# Mutating a minibinder against ornithine carbamoyltransferase

The target is ornithine carbamoyltransferase from an unclassified Helicobacter.

Target sequence: MKISVMCESLLLQDALTYYLKDMLVEFEDCEFVISDRPLQISKPICTIGSSSHSDIKKPFTQISLFENLQNFYHHKLKSTKISANIIPENFLNIKNPELKMQIDSILAEFSSKIYQTLKNNG

Starting binder: SLYDLYDEFRRVMFGWIEDPSKRFTEKNEEEILSVVARILASYGRLEALPIFREAMRQVRELAEKNPEKEKQLKEAAYEIMNKGLMMVADAN

The predicted pose of the binder on its target:
Amino acid sequence: MKISVMCESLLLQDALTYYLKDMLVEFEDCEFVISDRPLQISKPICTIGSSSHSDIKKPFTQISLFENLQNFYHHKLKSTKISANIIPENFLNIKNPELKMQIDSILAEFSSKIYQTLKNNG
Amino acid sequence: SLYDLYDEFRRVMFGWIEDPSKRFTEKNEEEILSVVARILASYGRLEALPIFREAMRQVRELAEKNPEKEKQLKEAAYEIMNKGLMMVADAN
Repeated sequence: MKISVMCESLLLQDALTYYLKDMLVEFEDCEFVISDRPLQISKPICTIGSSSHSDIKKPFTQISLFENLQNFYHHKLKSTKISANIIPENFLNIKNPELKMQIDSILAEFSSKIYQTLKNNG
Repeated sequence: SLYDLYDEFRRVMFGWIEDPSKRFTEKNEEEILSVVARILASYGRLEALPIFREAMRQVRELAEKNPEKEKQLKEAAYEIMNKGLMMVADAN
């Protein structure tokens, strides 16, 4: 994704710039703009706000930010399939190593079955 | 719209995660799975639904054995469901 951030809120501008730095490009080169305000521009606008209708919902974590961005890109732009791999696993706060192993096993089996279903039917 | 369906999925999941009175029950799980089914159907991948249902059942079994970890296991169920939906979205 090639993104430009044009927020009026300096706090949002700084947070988005920090989290998205590897995807940020100049406006002329971007595929879409993230903004907390209406803009009169020729490029698609990904809205950020507290409304349930905002594309990115406040408050956000790094994880929810990327999930909302993937949803916007995939749903509204349809420009490229993006591998939606890997939400950071660190936020699952499970200290029991046996329980964590069982969850990891469920996830691995689930992922394998989903992959096989998509491959065989695709 | 598909965006509205993903938004509903997150609302149902977090409503379940943050409400201690909502347990791992067939009724609550079917509410979640009904939204998952609508998202899968929008991609023409409804055949994947039994895989999501079985994963939910497996996490429920863990929650029954570890009732003090119920909220953490609800969060694990969210991560599993969300990863599956992202895999389907990426393939289509």

Every structure and binding effect here is a computer prediction, not a measurement.

1. Should A48L be a priority when choosing binders to make? The binder's A48, in helix 3, only grazes target I114 and T117. There is no particular reason to favor it, as predicted binding is about the same. Leucine settles against both residues, but binder V88 loses target L118, perhaps cancelling the gain. The starting binder remains the parent sequence.

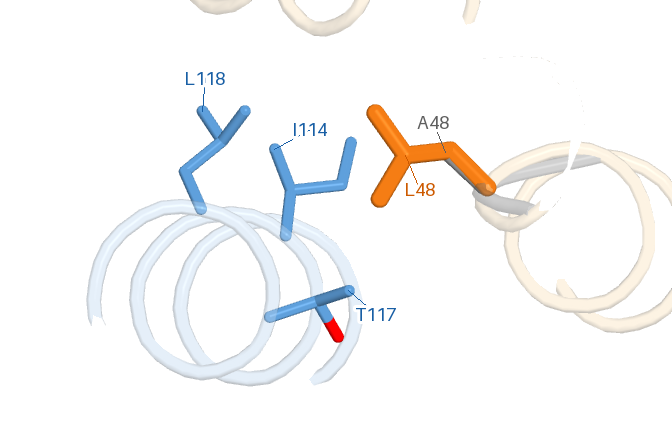
A48L beside target I114, T117 and L118, with the old side chain gray, the new one orange and the target's residues blue. The close-ups each come from a single predicted structure, whose polar contacts are dashed; only those that persist from model to model count as bonds in the text.

2. Does E47L/F52L strengthen the binder's hold? In helix 3, E47 touches target T117 and hydrogen-bonds to N121, while F52 lies against F110 and I114. No, predicted binding is far weaker, and the pair is dropped. Binder L47 hardly reaches N121, and although L52 keeps both partners, the pose shifts and binder V59 and V88 lose contacts. Leucine may fill this hydrophobic patch less well than a ring, though neither mutation is tested alone.

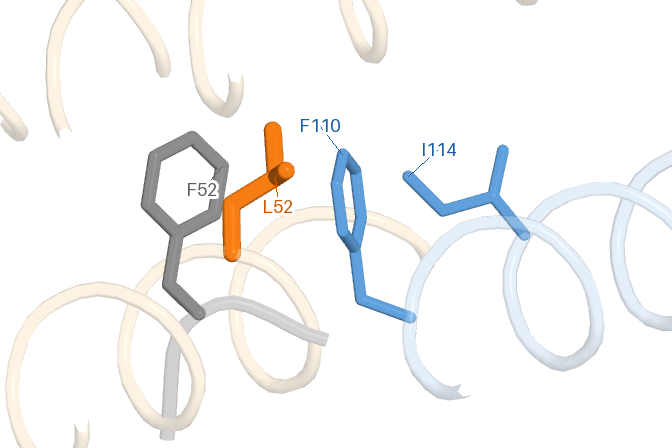
F52L with target F110 and I114.

3. Is Q72R/V88F a neutral change? In helix 4, Q72 brushes target N93 and I94, and V88 rests on L118. No, it is predicted to be detrimental and is discarded. The arginine finds no steady partner. The phenylalanine reaches I114 as well as L118, but the pose moves, and binder R45 and I51 lose their contacts with L118 and I114, respectively. The ring may be crowding its neighbors.

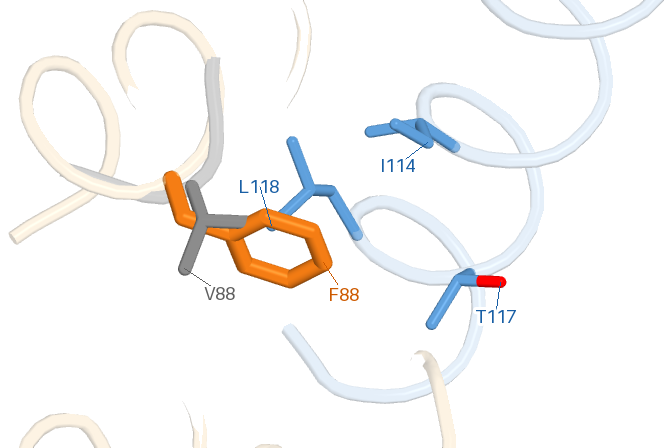
V88F with target I114, T117 and L118.

4. What happens to binding with Y6L/K69D? The binder's Y6, in helix 1, has no steady target contact, and K69, in a loop, touches target L99. Predicted binding increases, and this becomes the parent sequence. Binder L6 lightly touches target L10 and L11, D69 stays on L99, and binder L62 gains target I103. These small changes do not clearly explain the gain or assign it to either mutation.

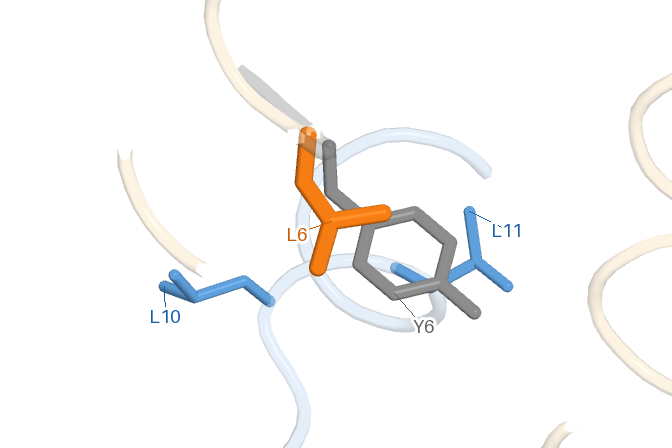
Y6L near target L10 and L11.

5. Does Q58F/N66S improve binding, or is it a liability? Q58 in helix 3 meets target I106, and N66 in the following loop meets L99. The prediction makes it a liability, so the parent sequence stands. The phenylalanine retains I106, but serine seems too short to hold L99. New contacts elsewhere, including a salt bridge from binder E54 to target K113, apparently do not compensate.

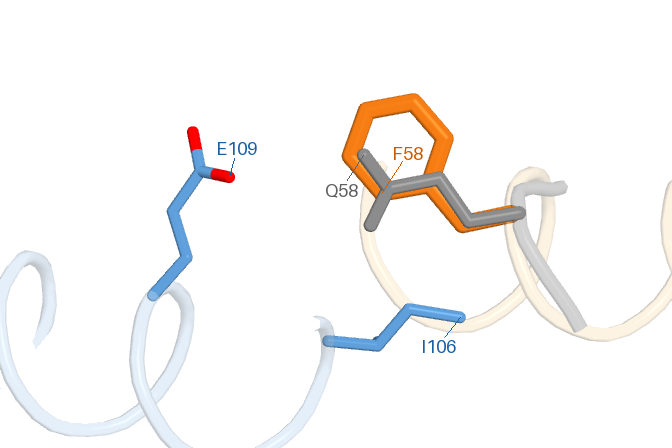
Q58F with target I106 and E109.

6. What does E75Q/D90V mean for binding? In helix 4, E75 hydrogen-bonds to target Y18, and D90 forms a salt bridge with K58. Predicted binding is essentially unaltered, and the pair is not kept. The glutamine just skims target L92, the valine has no steady contact, and the pose shifts, breaking the salt bridge from binder R10 to target D14. These polar links appear individually dispensable, perhaps because water competes for them.

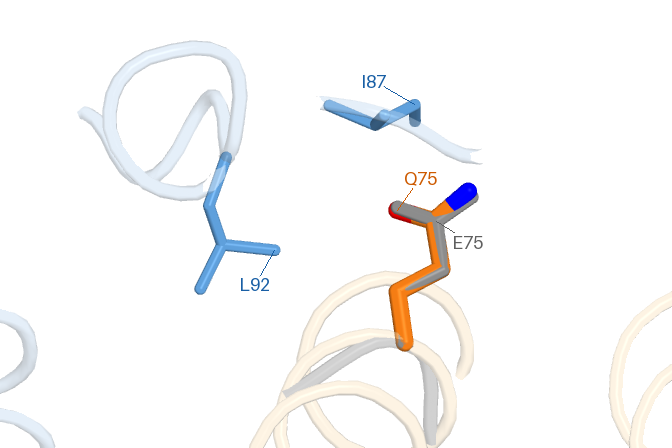
E75Q with target I87 and L92.

7. Is E47Q worth prioritizing? The binder's E47 touches target T117 and N121, hydrogen-bonding to the latter. Not particularly: computed binding hardly changes, and neither glutamate's charge nor its hydrogen bond looks essential. Glutamine keeps only T117 and is not adopted. This points suspicion toward F52L in round 2, although leucine at 47 could carry its own cost.

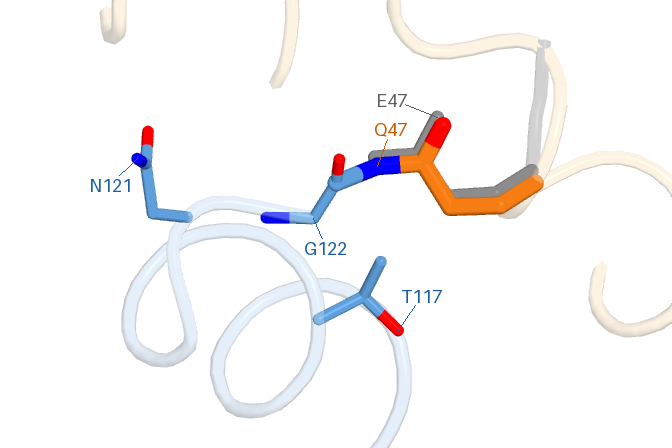
E47Q with target T117, N121 and G122.

8. Does N66H/D69N tighten the hold on the target? Both binder loop residues sit against target L99. No, predicted binding stays roughly where it was, as does the parent sequence. Both replacements maintain that contact, though binder L62 loses target I103 and binder L73 loses L99. The loop seems to accept different polar side chains that can reach L99, with no clear need for a negative charge at 69.

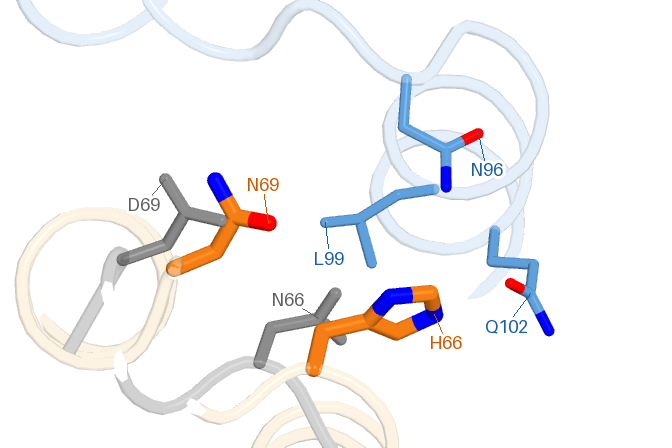
N66H/D69N with target N96, L99 and Q102.

9. Is A55D/E79R/K83R neutral for binding? A55 in helix 3 lies against target F110. In helix 4, E79 touches target Y19, T61, Q62 and L92 and hydrogen-bonds to the Q62 backbone, while K83 touches P59 and L107 and hydrogen-bonds to S111. No, it is predicted to be highly detrimental and is rejected. The variant has no reliable pose, so its contacts are unknown. Burying aspartate against F110 is plausibly costly, but either arginine could also contribute.

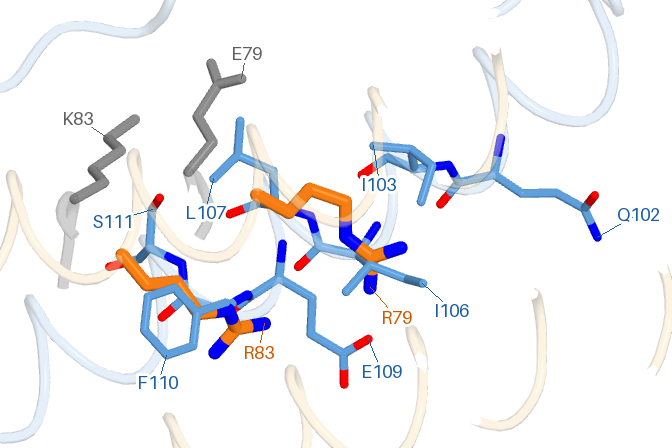
E79R/K83R laid onto the earlier design's pose, with target residues including I103, L107, F110 and S111.

10. What happens when K22V/N82V/M87I is introduced? The binder's loop residue K22 has no steady partner. In helix 4, N82 grazes target L11 and A15, and M87 nestles among P59, S111, I114 and Y115. Predicted binding increases greatly, giving a new parent sequence. Binder V22 still makes no steady contact, V82 sits against target L11, and I87 keeps all four partners. Valine probably suits the nonpolar L11 better than an amide does, and isoleucine is less flexible than methionine, but the three mutations share the credit.

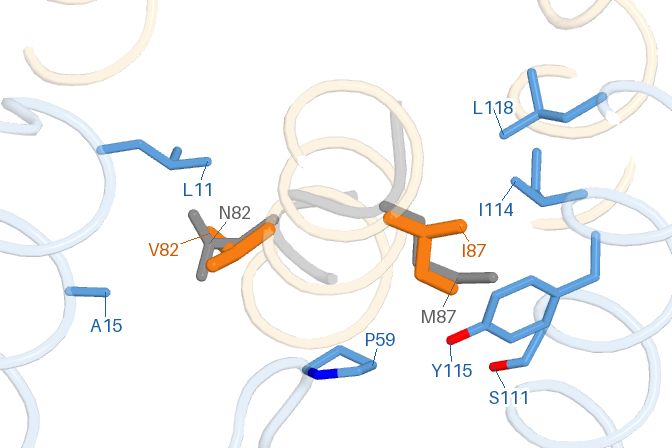
M87I and N82V with target L11, A15, P59, S111, I114 and Y115.

11. Is Y78E/E79Y/D90P an improvement or a liability? In helix 4, Y78 covers target A15 and Y19, E79 touches T61 and hydrogen-bonds to the Q62 backbone, and D90 hydrogen-bonds to S50. It is a large predicted liability and is abandoned. The pose shifts: the glutamate meets target S51 and H53, the tyrosine meets N90, F91, L92 and L107, and the proline has no steady partner. Binder helix 1 loses contacts with target L10 and L11. Removing the ring at 78 or putting proline in a helix could each unsettle the fit.

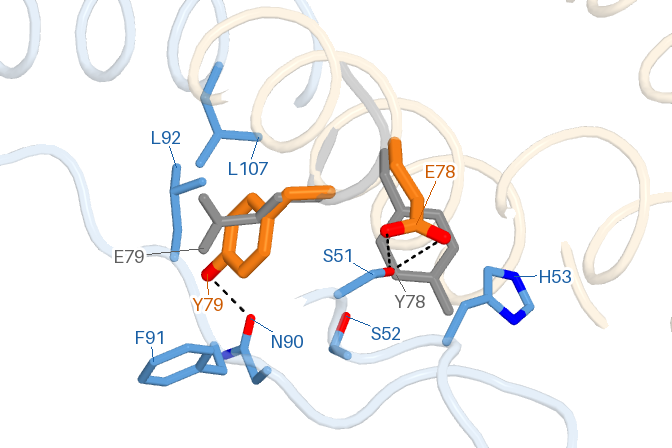
E79Y and Y78E with target S51, H53, N90, F91, L92 and L107.

12. How does K83V affect binding? The binder's K83 lies against target P59 and L107 and hydrogen-bonds to S111. Predicted binding is enhanced, and this variant becomes the parent sequence. Valine gives up the hydrogen bond but keeps both nonpolar partners, while binder Y78 gains a hydrogen bond to the target's A15 backbone and binder M86 reaches target K58. This single mutation suggests that the site prefers a compact hydrophobic group to a long, charged one.

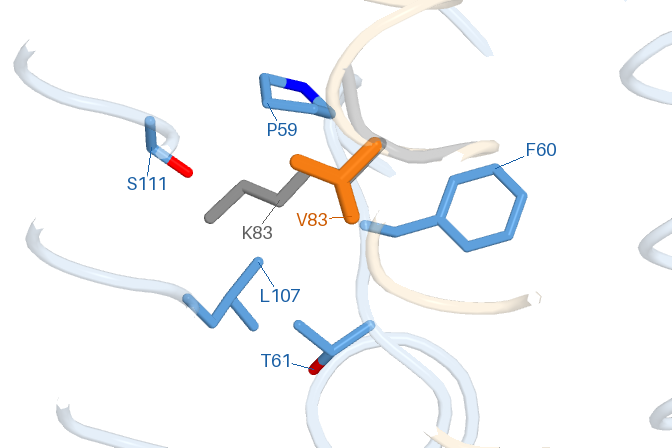
K83V with target P59, F60, T61, L107 and S111.

13. Does Q72L deserve priority? The binder's Q72 makes only glancing contact with target I94. There is no special case for it, since predicted binding is about unchanged. Leucine reaches target L92 and K95, and binder D69 gains a hydrogen bond to target N96. Extra contact at this apparently peripheral site seems to buy little, and glutamine stays.

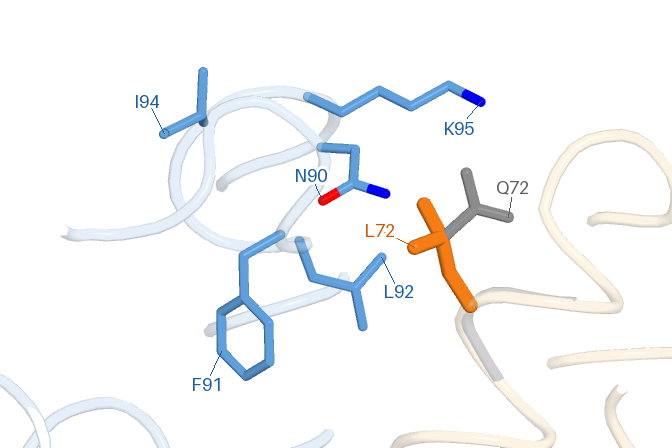
Q72L with target L92, I94 and K95.

14. Does R45W/I51V strengthen binding? In helix 3, R45 leans on target L118, and I51 spans F110, K113, I114 and T117. No, modelled binding stays about level, so neither is carried forward. Tryptophan adds target N121, while valine gives up T117 but keeps the other three. The changes may offset each other, or both may be minor.

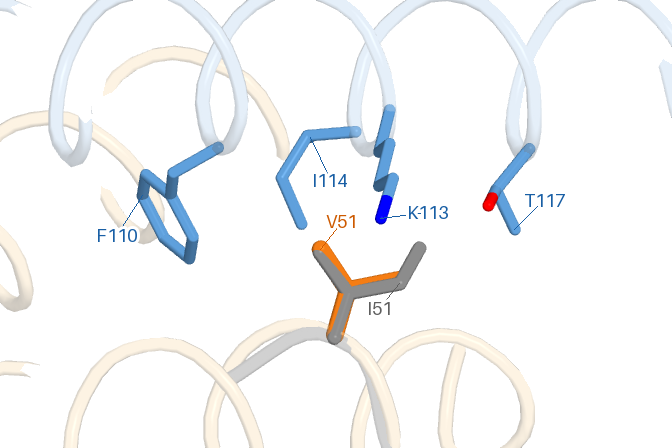
I51V with target F110, K113, I114 and T117.

15. Is R45Q/A76L/V83P a neutral combination? The binder's R45 touches target L118, and in helix 4, A76 touches I103 and V83 touches P59 and L107. No, it is strongly detrimental in the prediction and is set aside. Glutamine keeps L118 and hydrogen-bonds to N121, leucine spreads across L92, I103 and L107, and proline only skims P59 and F60. Proline may distort the helix, or leucine may overfill the alanine's space, as binder V59 loses target I103.

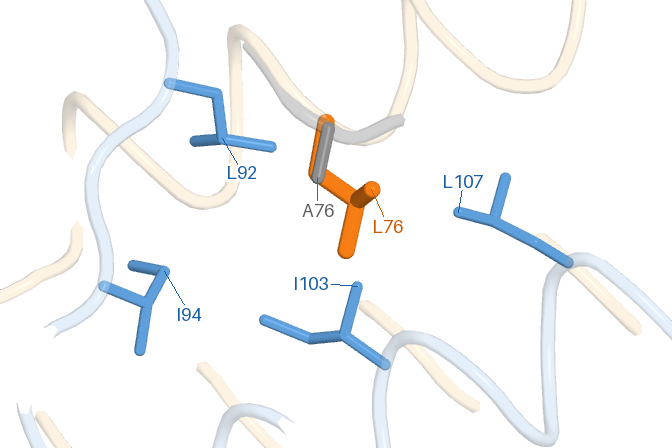
A76L with target L92, I94, I103 and L107.

16. What happens to binding with R45Q/Q72V? The binder's R45 rests on target L118, and Q72 brushes I94. Predicted binding stays put, and so does the parent sequence. Glutamine holds L118 and valine sits against I94, while binder I51 and M86 each lose a contact. R45Q looks tolerable, making A76L or V83P the likelier cause of the drop in round 15.

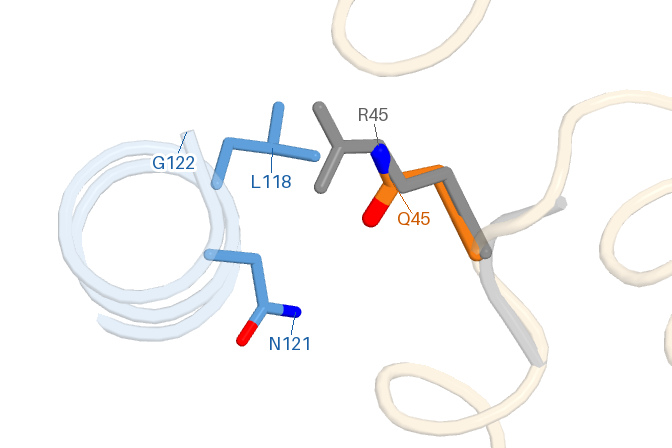
R45Q with target L118, N121 and G122.

The best design overall comes from round 12 and carries Y6L/K22V/K69D/N82V/K83V/M87I. Its modelled interface is confident, and its predicted binding is far better than the starting binder's.

Final binder: SLYDLLDEFRRVMFGWIEDPSVRFTEKNEEEILSVVARILASYGRLEALPIFREAMRQVRELAEKNPEDEKQLKEAAYEIMVVGLMIVADAN

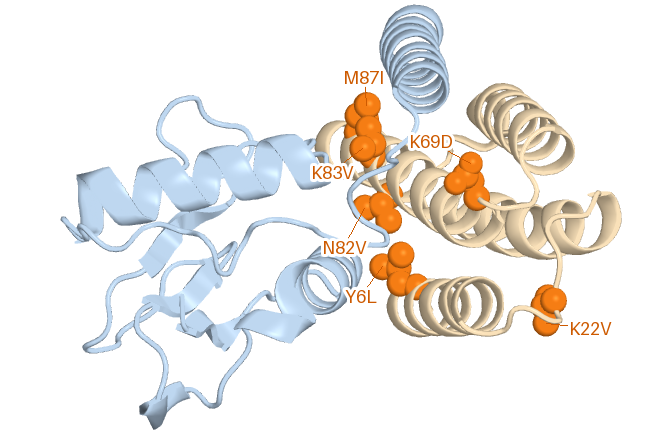
The final complex, with the target pale blue, the binder pale orange and side chains that differ from the start as orange spheres.

For this target, the predictions favor hydrophobic coverage of the helix running from L99 to L118. Binder I51, F52, A55 and I80 surround target F110, while V59, L62, L73 and A76 cover I103. Compact nonpolar side chains suit helix 4: valine at 83 against target P59 and L107 has the most direct support, with V82 against target L11 and I87 against target I114 and Y115 supported as part of a group. Binder L6, F9 and L85 also cover target L11.

The predictions also favor keeping rings at binder positions 52 and 78, small residues at 55 and 76, glutamate at 79, and a side chain at 66 that reaches target L99. They argue against charge at 55 or 83, a bulky ring at 88 and proline in helix 4, though most of these cautions rest on combined mutations. Binder positions 45, 47 and 72 look more forgiving, and adding contacts at 45 or 72 brings no predicted gain.